# Designing a Minibinder for YhbY

Our target is the ribosome assembly RNA-binding protein YhbY, from Calditrichota.

Target sequence: MLSGKEKRALRAQGNQLRTEIWVGKEGISEGTLKALENSFNTKELVKIKLQENCPLEKQEVADILCRKTRSELVQILGNTILLYRPLPEEQ

Starting binder: SEEEEEEAMKMILRMLRALKRLTRRMIRAIQSSGLSEEEEEEAAAAVFSVSNRAQDILTSRYDSLMRALQ

Predicted starting complex, target first:
Amino acid sequence: MLSGKEKRALRAQGNQLRTEIWVGKEGISEGTLKALENSFNTKELVKIKLQENCPLEKQEVADILCRKTRSELVQILGNTILLYRPLPEEQ
Amino acid sequence: SEEEEEEAMKMILRMLRALKRLTRRMIRAIQSSGLSEEEEEEAAAAVFSVSNRAQDILTSRYDSLMRALQ
Repeated sequence: MLSGKEKRALRAQGNQLRTEIWVGKEGISEGTLKALENSFNTKELVKIKLQENCPLEKQEVADILCRKTRSELVQILGNTILLYRPLPEEQ
Repeated sequence: SEEEEEEAMKMILRMLRALKRLTRRMIRAIQSSGLSEEEEEEAAAAVFSVSNRAQDILTSRYDSLMRALQ
């Protein structure tokens, strides 16, 4: 679970990230989840953007994505969602 | 070969973890540097900019190897 100080640092880092995932008219698909999971294979911080035609609300999208990928919400800003998941530990 | 590609992917993950550790060390050094809050934010942004770019390069290589193994 991220502290407030940790979230502030991640938001600062996220300000310079490009959008990785777009959620549009079809909402969250299996393709969406697969793309997000693939991004989390190499990244701890992923930026998602909801397109105007998305039928889901921002909080709903964030809740579903966090549950499905076991990630944590860092920020919702405008139509952008920033999610965090630590990289797997070295084996 | 497939084994070489898998080893390269493991190496990239090790590099990504090292990059995260280095980034955290640099941020902590900035925070203990005696700079003003504004100066700390500017220095941190520069560190994150470089770190994010390096992460993108490594991620691109990882993804390319992943596709080759599919």

Every structure and every effect on binding here is a computed estimate; nothing is measured.

## 1. M15Q/A44M

We begin with M15Q/A44M, and predicted affinity is much higher. On the binder's second helix, methionine reaches target A9, where alanine had no steady contact. Binder Q31 also gains a hydrogen bond to target K5's backbone, and binder E40 a salt bridge to target R8. Position 15 stays out of the interface, so M44 is the likelier contributor, though we cannot separate them. This variant becomes the parent sequence.

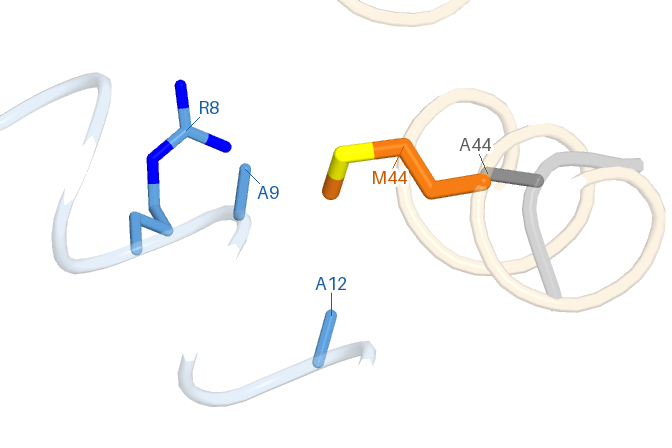
A44M, with the old side chain gray, the new one orange, and target R8, A9 and A12 blue. Here and below, any dashes link polar atoms that lie close in one sampled model; the description keeps to bonds found in a majority of the models.

## 2. R17K/F48L

Next, R17K/F48L is strongly disfavored by the calculation. In the parent, binder R17 hydrogen-bonds to target P88's backbone, while F48 lies across target A9, A12 and Q13. The smaller replacements may fill these sites poorly, but the modelled complex is too uncertain to tell.

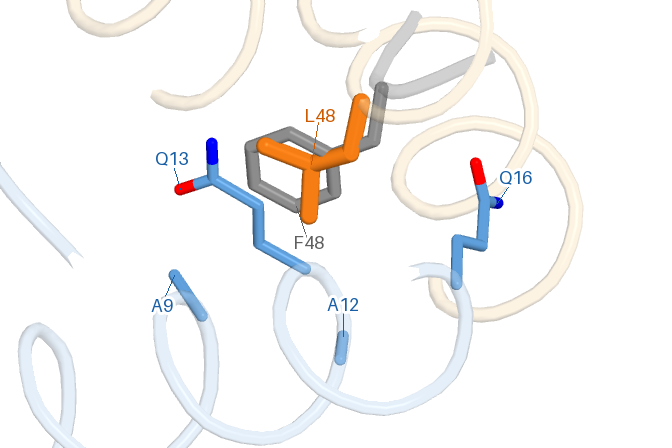
F48L, overlaid on the parent's pose, with target A9, A12, Q13 and Q16.

## 3. L16I/L22S

With L16I/L22S, both on the first helix, we expect a stronger binder. Isoleucine rests against target T42 as leucine did, and position 22 makes no lasting contact. Nonpolar contact grows elsewhere, with binder M44 reaching target A12 and F48 reaching target Q16, perhaps outweighing lost backbone hydrogen bonds to Q16. We carry both substitutions forward.

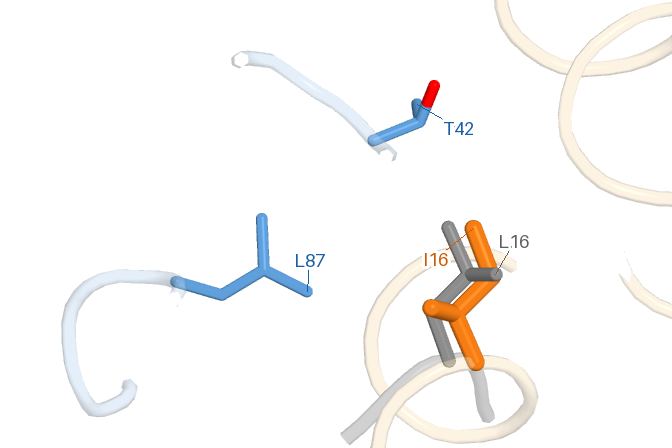
L16I beside target T42 and L87.

## 4. L13I/F48N

For L13I/F48N, predicted affinity is much lower. Binder position 13 only grazes the target either way. Asparagine, however, keeps just target Q13 of phenylalanine's partners, and binder M44 leaves target A9 and A12. A small polar group is probably a poor cover for those alanines.

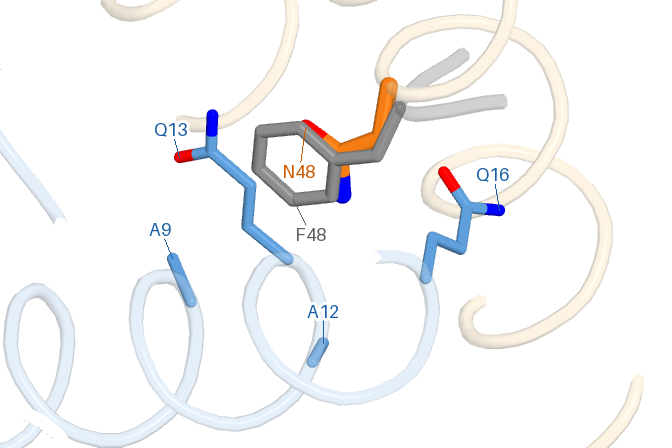
F48N with target A9, A12, Q13 and Q16.

## 5. R17M/I27L

R17M/I27L is expected to be a much weaker binder. Methionine touches target L87 in place of arginine's contacts with P88 and E90, and position 27 loses its faint touch on target A9. The links to target K5 and R8 also disappear, suggesting a disturbance beyond the substituted sites.

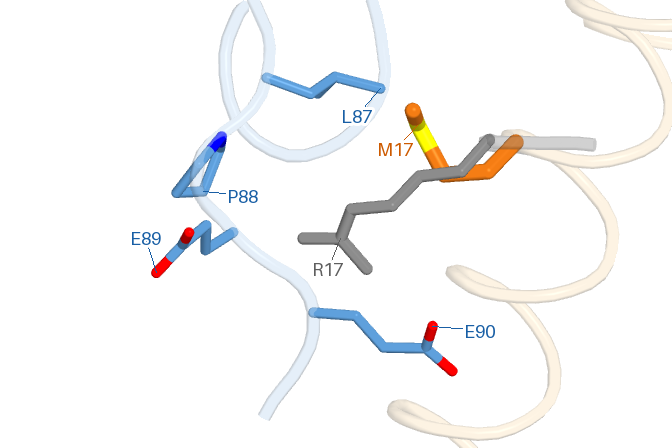
R17M beside target L87, P88, E89 and E90.

## 6. T59S/S60D

Now take T59S/S60D, which the calculation favors. On the second helix, serine preserves threonine's hydrogen bond to target T42 and its contact with K43. Aspartate gives the previously unengaged position 60 a salt bridge to target R18, which binder D56 now also leans against. An added acid plausibly suits this basic loop, although either substitution could be responsible. Both join the parent sequence.

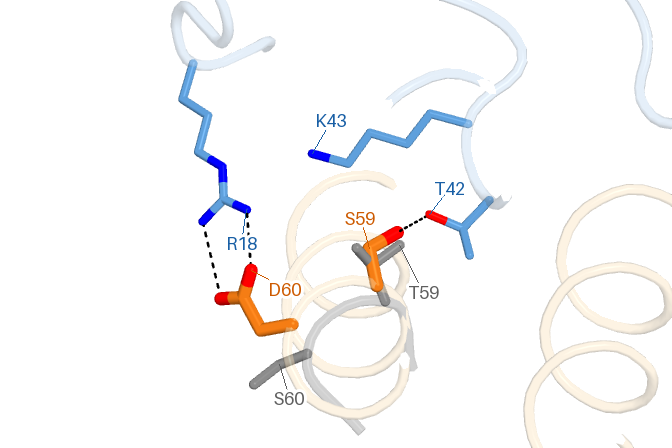
T59S/S60D with target R18, T42 and K43.

## 7. Q31R/F48N

Q31R/F48N sends predicted affinity sharply lower. Arginine gives up the hydrogen bond to target K5's backbone, and asparagine again touches only target Q13, while binder M44 loses both target alanines. Seeing the same pattern with a different companion substitution points toward F48N.

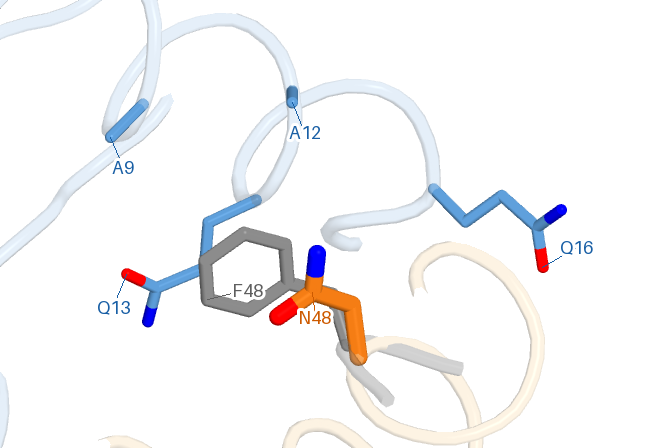
F48N facing target A9, A12, Q13 and Q16.

## 8. S49T/D56P

S49T/D56P is heavily disfavored by the calculation. Position 49 merely brushes target Q16 before and after. Proline removes D56's salt bridges to target R18 and K43 and, having no backbone amide hydrogen, may also distort the binder's second helix.

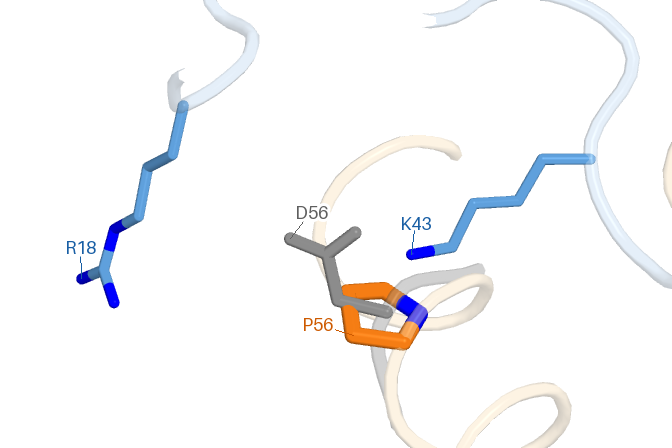
D56P with target R18 and K43.

## 9. R21Y/Q31W

With R21Y/Q31W, predicted affinity is about the same. Position 21 stays clear of the target. Tryptophan trades glutamine's hydrogen bond to target K5 for packing against that residue, and binder E37 gains a backbone hydrogen bond to target R8. The exchange seems even, and we keep the parent sequence.

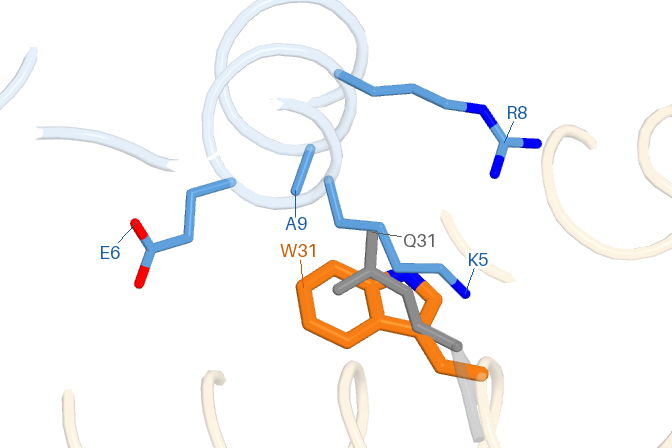
Q31W near target K5, E6, R8 and A9.

## 10. R17F/Q55E

R17F/Q55E leaves computed affinity essentially unchanged. Phenylalanine loses the hydrogen bond to target P88 but lies along L87, P88 and E89 of that loop. Glutamate still touches target K43, without glutamine's bond to the T42 backbone. The ring's packing may offset these losses. Neither substitution is kept.

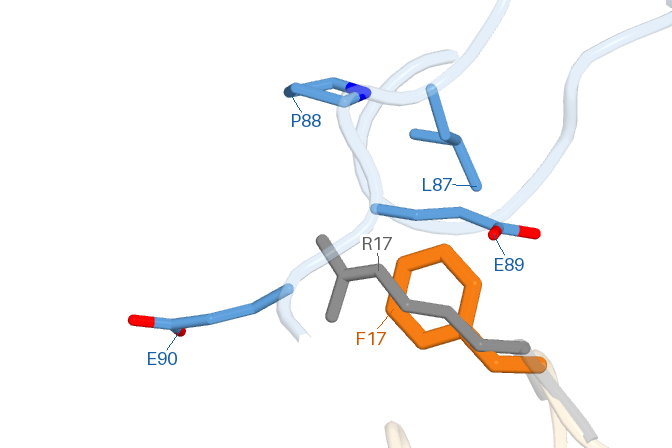
R17F alongside target L87, P88, E89 and E90.

## 11. I16A/F48P

From I16A/F48P we expect a far weaker binder, and no reliable placement emerges. Alanine shortens the side chain that met target T42. Proline removes the ring covering target A9 and A12, and probably strains the binder's helix too.

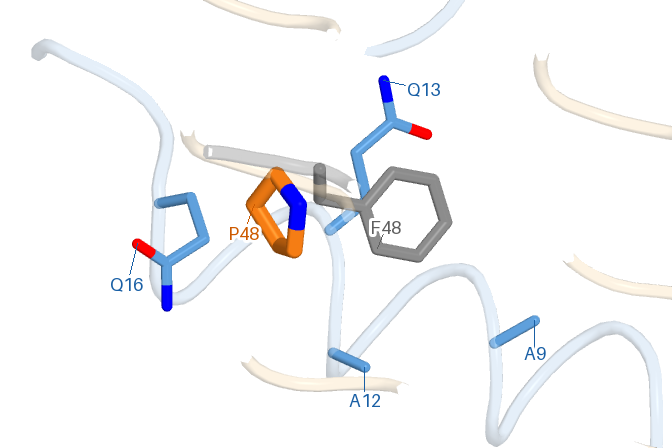
F48P, superimposed on the parent's pose, with target A9, A12, Q13 and Q16.

## 12. K20H/D60N

K20H/D60N is neither favored nor disfavored by the calculation. Histidine adds a hydrogen bond to target E44, against which lysine only rested, while asparagine forfeits the salt bridge to target R18. Either that bridge matters little, or new contacts compensate, including one between binder R28 and target E6. The parent sequence stays.

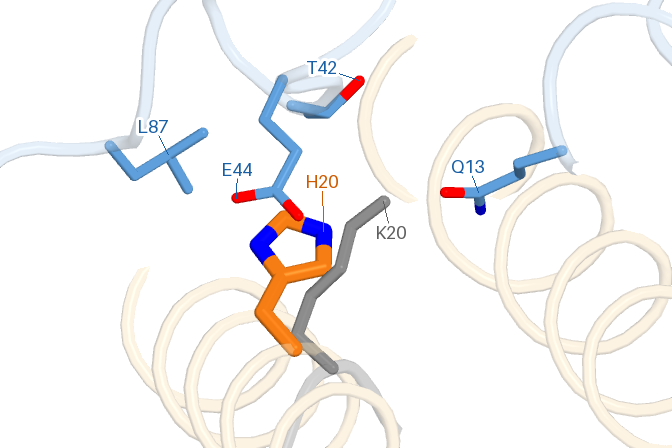
K20H with target Q13, T42, E44 and L87.

## 13. I27Y/Y62Q

For I27Y/Y62Q, predicted affinity is far lower. In the parent, I27 skims target A9 and Y62 sits against target T42. A bulky tyrosine might crowd the first site, and glutamine might underfill the second, but we have no trustworthy pose to check.

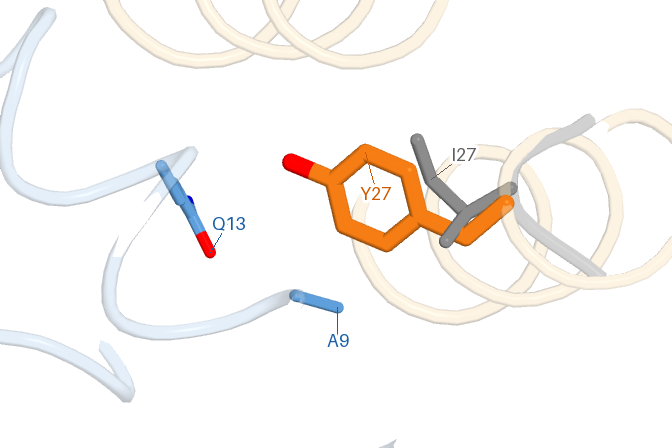
I27Y, overlaid on the parent's pose, with target A9 and Q13.

## 14. N52I/D56E

N52I/D56E is expected to be a weaker binder. Isoleucine touches target Q13 and L45, but its side chain cannot replace asparagine's hydrogen bonds to Q13 and Q16. Glutamate retains aspartate's charge yet loses the salt bridges to target R18 and K43, and the binder shifts. Geometry may matter here as well as charge.

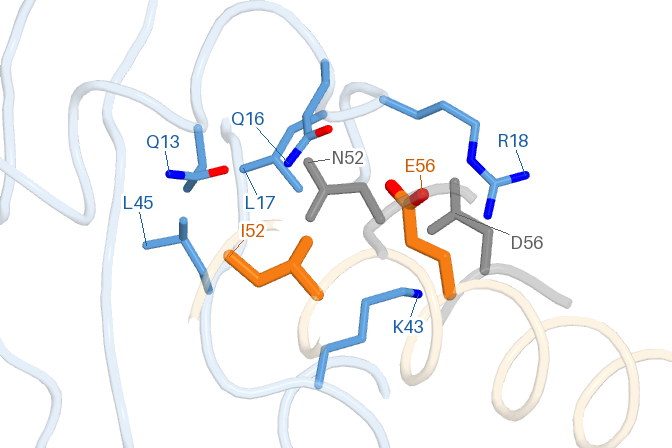
N52I/D56E among target Q13, Q16, L17, R18, K43 and L45.

## 15. L13H/F48S

Turning to L13H/F48S, the calculation strongly disfavors it. Histidine gains a hydrogen bond to target N41's backbone, but serine, unlike phenylalanine, misses target A9 and A12, and binder N52 loses some of its hydrogen bonding. The missing ring is again the likely cost.

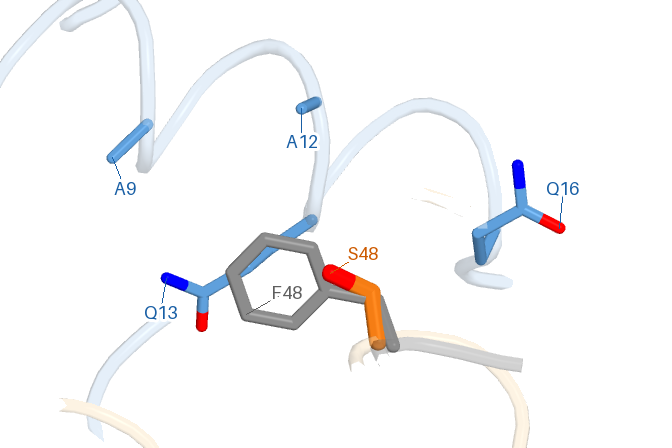
F48S with target A9, A12, Q13 and Q16.

## 16. Q31A/N52W

Q31A/N52W gives much lower predicted affinity, with no dependable bound structure. Alanine lacks the amide that reached target K5, and tryptophan is presumably too large for asparagine's polar niche beside target Q13, Q16 and L17.

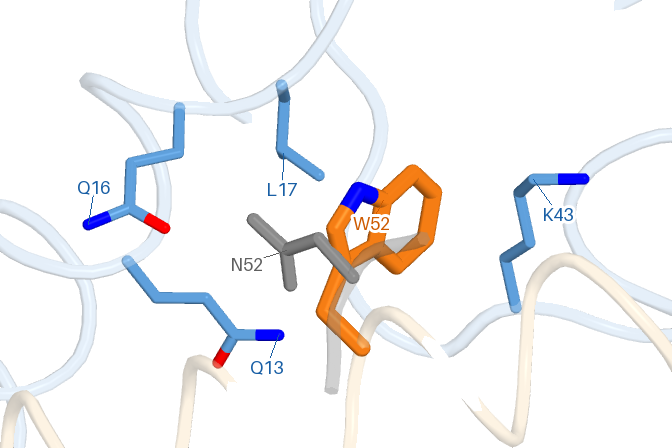
N52W, placed on the parent's pose, with target Q13, Q16, L17 and K43.

## 17. R17N/E40R

R17N/E40R is disfavored by the calculation. The short asparagine scarcely reaches target P88 and E90. Reversing the charge at binder position 40 removes its salt bridge to target R8 and may introduce repulsion. Either loss could contribute.

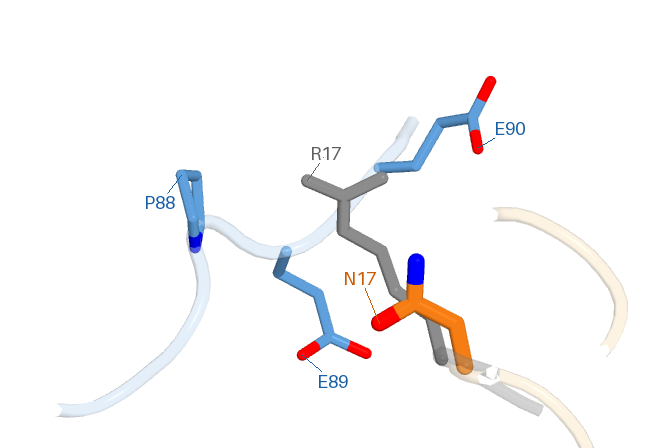
R17N near target P88, E89 and E90.

## What this target wants

The best design is variant 6, which carries M15Q/L16I/L22S/A44M/T59S/S60D. Its interface is confidently modelled, and its predicted affinity is much higher than at the start.

Final binder: SEEEEEEAMKMILRQIRALKRSTRRMIRAIQSSGLSEEEEEEAMAAVFSVSNRAQDILSDRYDSLMRALQ

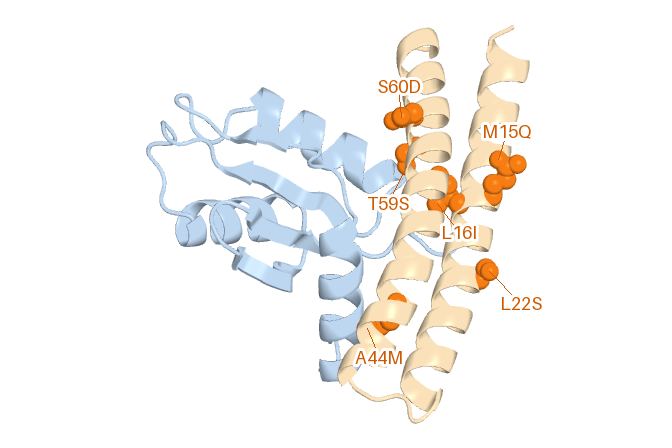
The final complex, with the target pale blue, the binder pale orange, and side chains that differ from the start as orange spheres.

So what do the predictions favor? The binder's second helix carries most of the interface. They favor large nonpolar side chains, M44 and F48, over target A9 and A12, then a compact amide, N52, hydrogen-bonding to target Q13 and Q16. Acids face the target's basic residues: binder E40 and E41 meet R8, and binder D56 meets R18 and K43. Binder D60 also pairs with R18 but appears replaceable.

Around target T42, the favored design offers a hydroxyl from S59 and packing from I16 and Y62. At binder position 17, arginine or phenylalanine can engage the target's P88 loop, whereas variants with methionine or asparagine fare worse. Position 31 seems to accept packing in place of a hydrogen bond.

Because substitutions come in pairs, each single-position lesson is an inference. Still, the predictions argue most consistently against replacing F48 with something smaller or polar. They also discourage proline in the second helix, bulky nonpolar residues at 52, a positive charge at 40, and changes to I27 or D56.